User: The target is an HTH hxlR-type domain-containing protein from Mycobacteriaceae: MFVAGRHVRSRPVRDVCALQAVLAIISNKWVPAVFEHLSGATELSYGDLYRRINGASRKMLSATLRNLVRDGLVQRSPRTGPPPQRVYYRLTNLGRSLVDSLDGLHAWADSHVHVIEAARQPRAD
The starting nanobody is: DVQLQASGGGSVQAGGSLRLSCVASQNNINFRSMGWYRQVPGSQRERVALIYKGTPYAAGSVEGRFTISRDNAKNSIYLQMNNLKPEDSAVYYCRARSNLRYWGQGTQVTVSS

Backbone model:
Amino acid sequence: MFVAGRHVRSRPVRDVCALQAVLAIISNKWVPAVFEHLSGATELSYGDLYRRINGASRKMLSATLRNLVRDGLVQRSPRTGPPPQRVYYRLTNLGRSLVDSLDGLHAWADSHVHVIEAARQPRAD
Amino acid sequence: DVQLQASGGGSVQAGGSLRLSCVASQNNINFRSMGWYRQVPGSQRERVALIYKGTPYAAGSVEGRFTISRDNAKNSIYLQMNNLKPEDSAVYYCRARSNLRYWGQGTQVTVSS
């Protein structure tokens, strides 16, 4: 479809918005650490996550987990049983799919970031 | 239940070579990615090389010097490290992902000036 002799992108705004929404989620400082640790287990308690993630306050970790649960990437499961009663977290199937896709992005970045850095350098002439 | 066994570390002079191996205890699991990370004390683990969906990638810092390869029949990966430098000294870990992510035990690489 053409408008005024130029190519018109079919519904390109939705694709850009979707990618931006995902990038906003993973740009949180604590999300990579939460994903790394949840990837290694079927589930972890809040305490397990807190002990494994260096430098996060309880407030920051709780907010991060709440947002990941809201976004459907992490599932929160309270347990009823002998005290202390614990809350467990796990990656959802959607969360595991995102984490797997990020392996590809990390691999690409590791292989090509130096090319990007080189392109940013002013040319001598 | 899945175990990754890394081996092949050791001491070598700068300019030398080493070959690391990582073998999965079960060869009936389709890992979507397998790779090598390294860590010096006090730092986070650094990605060194990865095979993701069959395609190899290497970090820019080791490009041209390190080559990752995979033997699908054995669910194993290898890291050929050539022209080693003192800054390559680290504990090297293999990592694999299927439904879960697994880490191997580290193997120490020490490169002397």
How does it sit?

Reply: It lies mainly along the target's helical stretch from R96 to H114. Binder R32, R95 and R97 pair with the acidic D100 and D103 there, while binder R47 pairs with D110 and R101 reaches target E36. Numbering is sequential along each chain. All structures and binding effects here are computed, not measured.

User: Binder L100 rests against target A41. What does L100->D do?

Reply: It is predicted to diminish binding sharply. No reliable pose emerges, possibly because a carboxylate suits this nonpolar contact poorly.

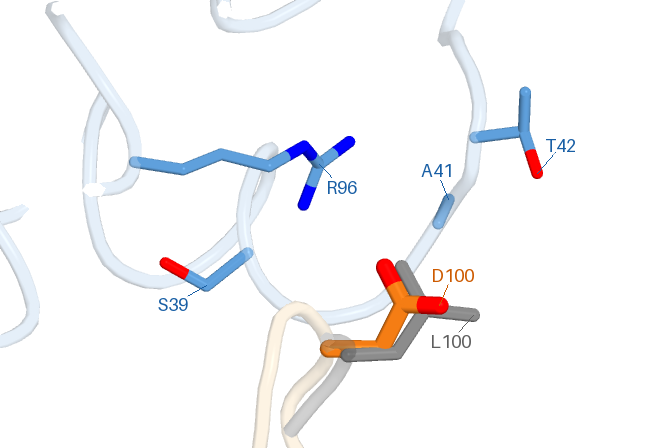
L100->D overlaid on the earlier pose near target A41, with the old side chain gray, the new one orange and target residues blue. Only one of the repeated predictions is pictured each time, with dashes for its possible hydrogen bonds; the text counts only contacts that most of the models share.

User: And S33->L? The serine hydrogen-bonds to target D103.

Reply: That is computed to be strongly unfavorable, with no dependable pose. Leucine may be too bulky beside the aspartate.

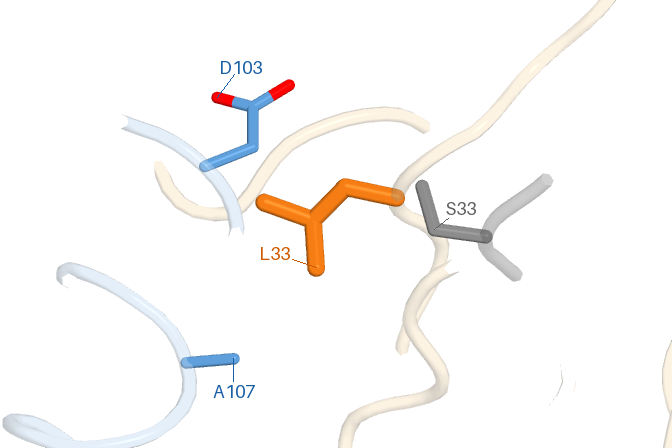
S33->L with target D103 and A107.

User: What about L50->E, Y52->H and R95->Y together? L50 grazes target D103 and A107, Y52 bonds to the D100 backbone and lies against D103 and G104, and R95 pairs with E36 and D103.

Reply: The variant is predicted to be highly deleterious, and its pose is uncertain. Adding an acid and removing a base near an acidic surface could be responsible, though no mutation is isolated.

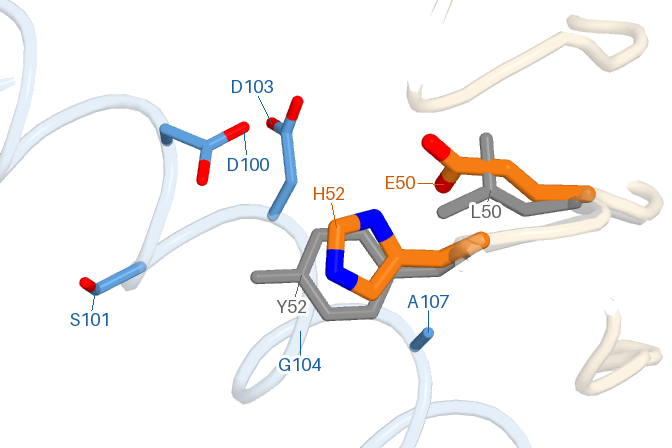
Y52->H and L50->E overlaid on the earlier pose near target D100, D103 and G104.

User: Suppose Y52->W comes alone, at that site over target D100, D103 and G104?

Reply: It is predicted to boost binding and becomes the reference. Tryptophan keeps those contacts, and binder L50 now settles against target D103 and A107. The larger ring probably fills the space over the glycine better.

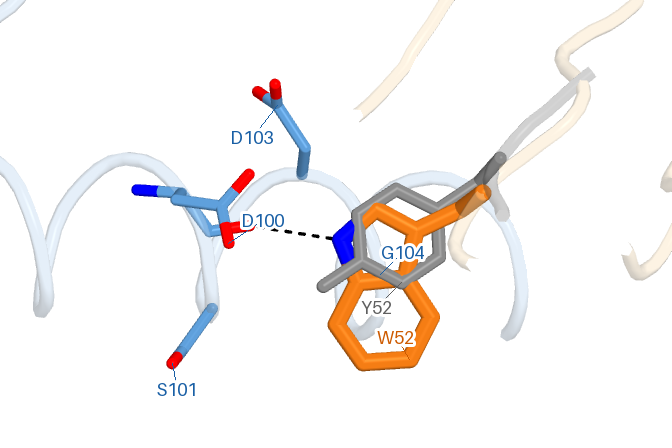
Y52->W with target D100, D103 and G104.

User: Then W52->H, replacing the ring that bonds to target D100's backbone?

Reply: This is computed to be unfavorable. Histidine touches target D100 and G104 but loses the backbone bond and the D103 contact. Binder K53 gains a salt bridge to D100, apparently too little to offset the smaller ring.

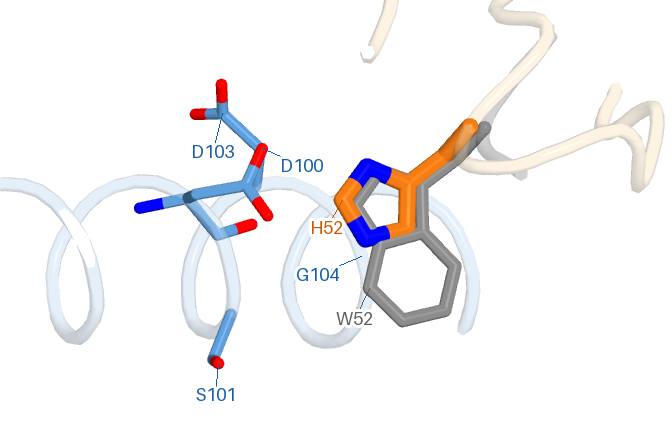
W52->H with target D100, D103 and G104.

User: How about S33->T, L50->A and R101->T? S33 bonds to target D103, L50 touches D103 and A107, and R101 grips E36 and S39.

Reply: Together they are predicted to diminish binding. T33 keeps its bond, A50 loses steady contact, and T101 holds target S39 but releases E36. Either loss could matter.

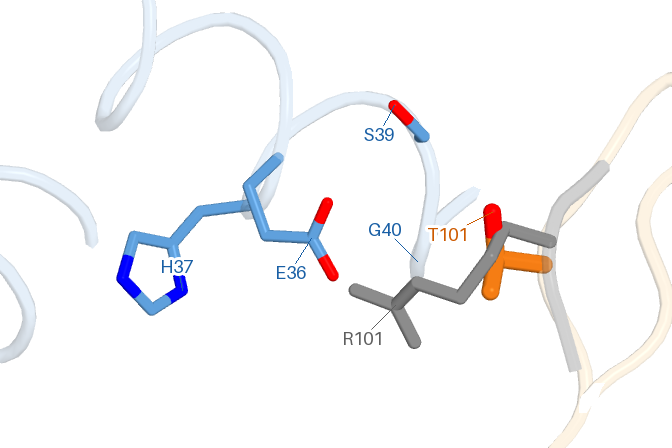
R101->T with target E36 and S39.

User: R97 lies against target D100 and forms a salt bridge with D103. What about R97->H?

Reply: The mutation is predicted to be severely deleterious, leaving no trustworthy pose. Histidine, shorter and mostly uncharged, probably cannot replace the bridge.

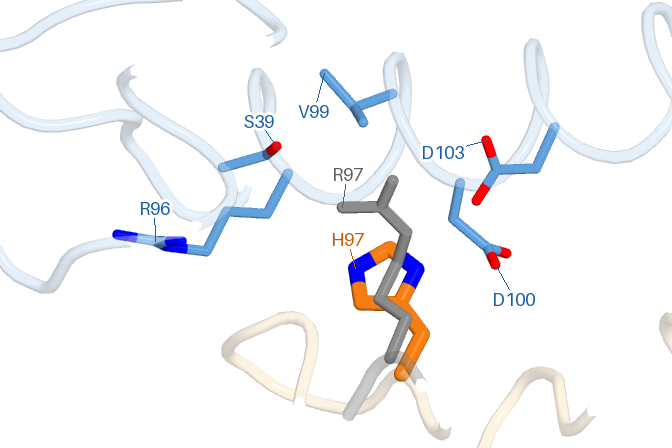
R97->H with target D100 and D103.

User: And R97->S, at the same contact with target D100 and D103?

Reply: It is computed to be very unfavorable. Serine only brushes target D103. Binder R101 picks up a bridge to D103 but loses its bond to the E36 backbone, and binder S33 lets go of D103. The rearrangement seems a poor substitute for arginine.

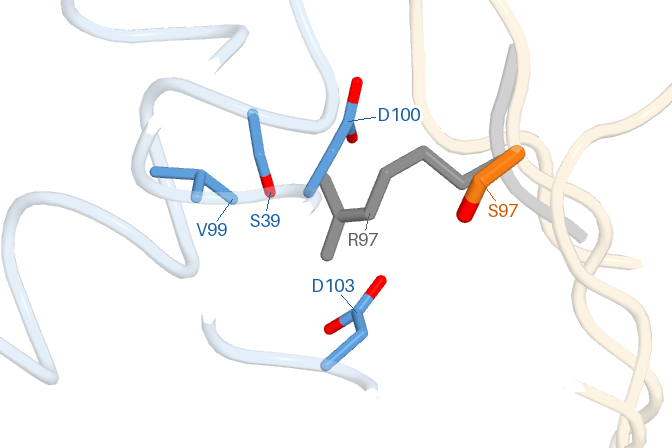
R97->S with target S39, D100 and D103.

User: What does S33->M do, where serine bonds to target D103?

Reply: It is predicted to diminish binding. Methionine hardly meets D103, and binder R32, L50 and N99 each lose contact with part of the target. As with leucine, bulk may disturb the fit.

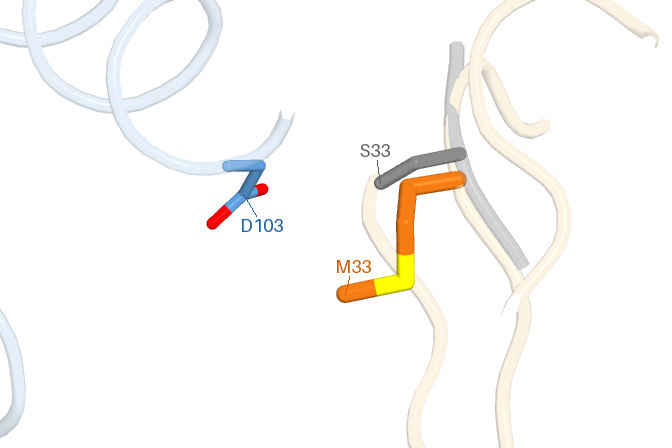
S33->M with target D103.

User: Consider R32->S, Y57->F and N99->R. R32 pairs with target D100, Y57 lies against A107 and W108, and N99's backbone bonds to R96.

Reply: This combination is predicted to be beneficial and becomes the reference. S32 hydrogen-bonds to target D100, and F57 keeps the tyrosine's contacts. R99 retains the backbone bond and leans on target R96, despite the nearby positive charges of R90 and R96. This variant alone cannot apportion the gain.

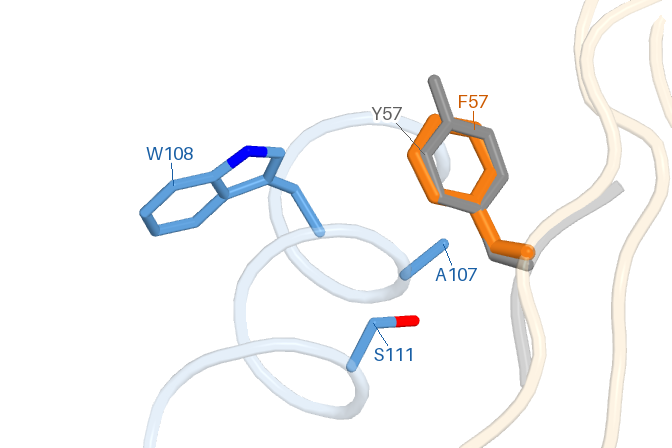
Y57->F with target A107 and W108.

User: What about R101->S? The arginine bonds to target E36's backbone, pairs with its side chain and contacts S39.

Reply: Computed to be strongly unfavorable, it leaves the serine bonded to target S39 but detached from E36. Threonine also lost E36, suggesting that arginine's reach and charge matter.

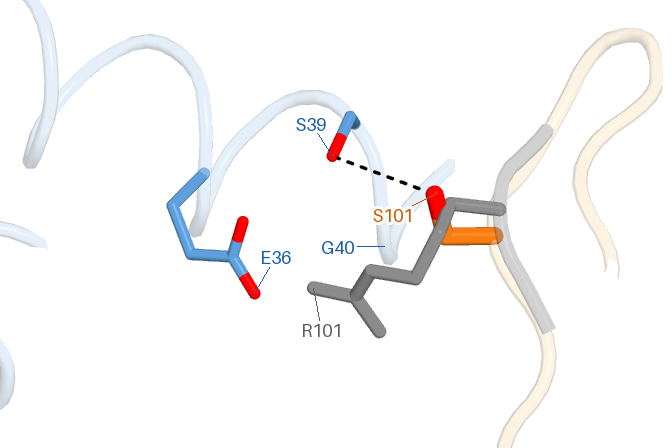
R101->S with target E36 and S39.

User: And A58->V, R97->G and L100->I? A58's backbone bonds to target S111, R97 engages D100 and D103, and L100 touches A41.

Reply: They are predicted to diminish binding greatly, and no pose is reliable. Given the other substitutions at 97, losing that arginine may suffice to explain it.

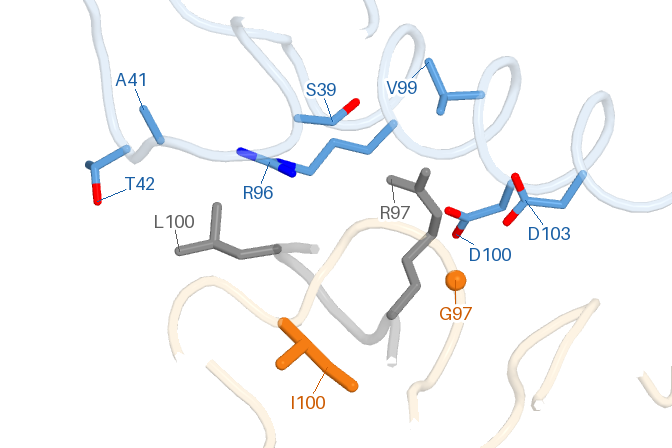
R97->G and L100->I with target A41, D100 and D103.

User: F57 sits against target A107 and W108. What happens with F57->Y?

Reply: The change is predicted to be neutral, so the reference keeps F57. Both rings make the same contacts. The hydroxyl seems unimportant, which points to R32->S, N99->R or both for the earlier gain.

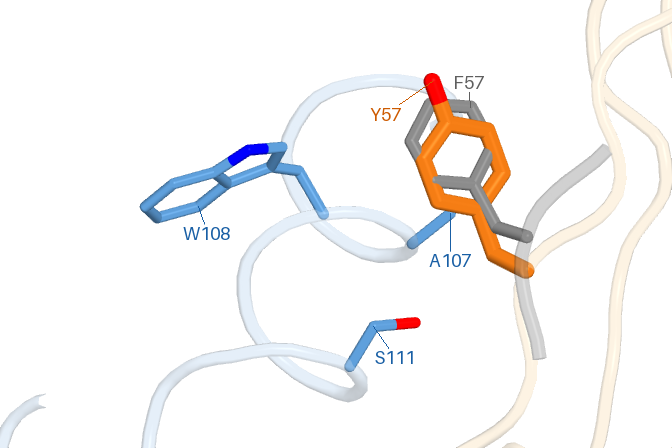
F57->Y with target A107 and W108.

User: And F57->K, on that same A107 and W108 patch of the target?

Reply: Lysine is computed to be unfavorable. It touches target A107 and S111 but leaves W108, and binder A58 loses its bond to S111. A ring likely covers this nonpolar patch better.

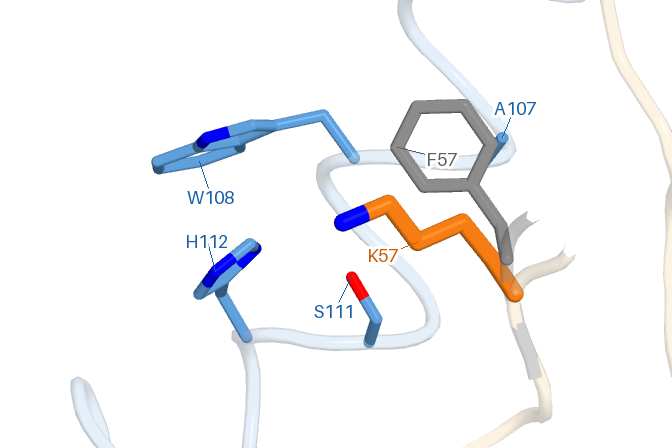
F57->K with target A107, W108 and S111.

User: K53 only skims target D100. What about K53->H?

Reply: That is computed to be favorable, giving a new reference. Histidine lies against D100 and hydrogen-bonds to it, which seemingly outweighs the loss of binder S33's bond to target D103.

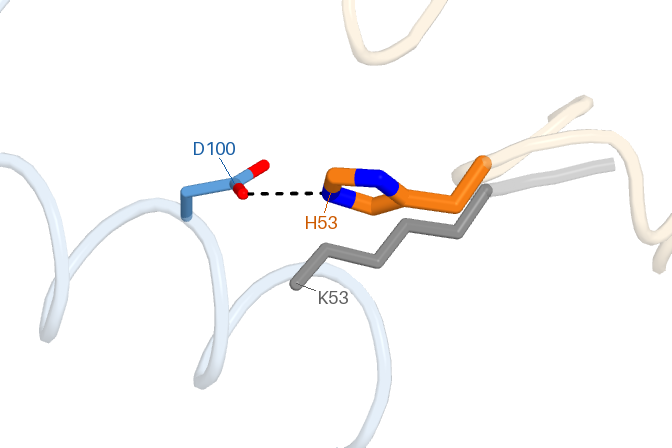
K53->H with target D100.

User: How does R97->T fare, replacing the contact with target D100 and the bridge to D103?

Reply: It is predicted to be deleterious. Threonine makes no lasting contact, and binder R101 again gains target D103 while losing the E36 backbone. A short, neutral residue apparently cannot do this job.

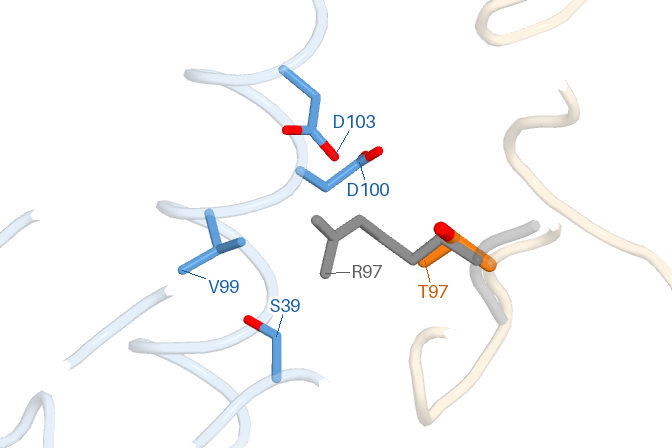
R97->T with target D100 and D103.

User: What about L50->G, R99->I and L100->Y? L50 touches target A107, R99 bonds to N93 and R96, and L100 meets A41.

Reply: The set is predicted to diminish binding markedly. Y100 adds contacts with target T42 and R96, but G50 loses touch and I99 keeps only its backbone bond. Binder R47, W52 and F57 also shed contacts, so a looser fit along the helix may be the cause.

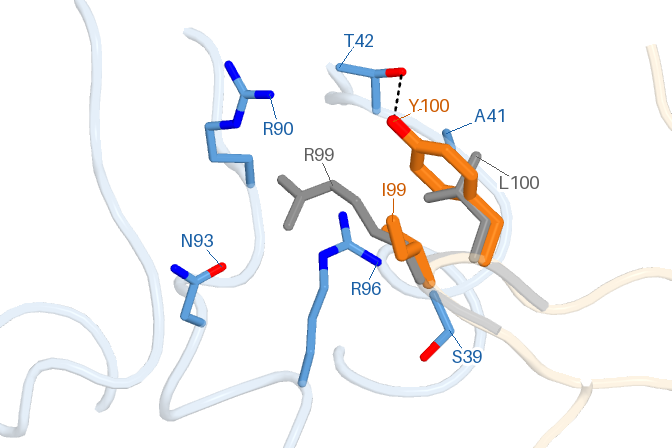
L100->Y and R99->I with target A41, T42, N93 and R96.

User: Which design comes out best, and what does this target want?

Reply: The best carries R32->S, Y52->W, K53->H, Y57->F and N99->R, and is predicted to bind far better than the start, with a confidently modelled interface.
Its sequence is: DVQLQASGGGSVQAGGSLRLSCVASQNNINFSSMGWYRQVPGSQRERVALIWHGTPFAAGSVEGRFTISRDNAKNSIYLQMNNLKPEDSAVYYCRARSRLRYWGQGTQVTVSS

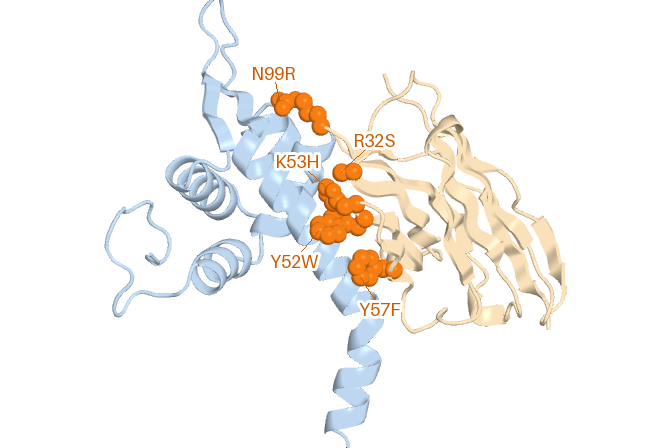
The final complex, with the target pale blue, the binder pale orange and side chains that differ from the start as orange spheres.

The predictions favor long, positive side chains at binder 97 and 101, reaching target D103 and E36. They favor tryptophan at 52 over target G104, histidine at 53 against D100, and either phenylalanine or tyrosine at 57 against A107 and W108. Binder S32 and R99 are supported only as a pair. Binder R47 and R95 also hold salt bridges, and the leucines at 50 and 100 provide nonpolar contacts, though their individual worth is less certain.

The predictions argue against shortening R97 or R101, bulky residues at 33, histidine at 52, lysine at 57 and aspartate at binder 100.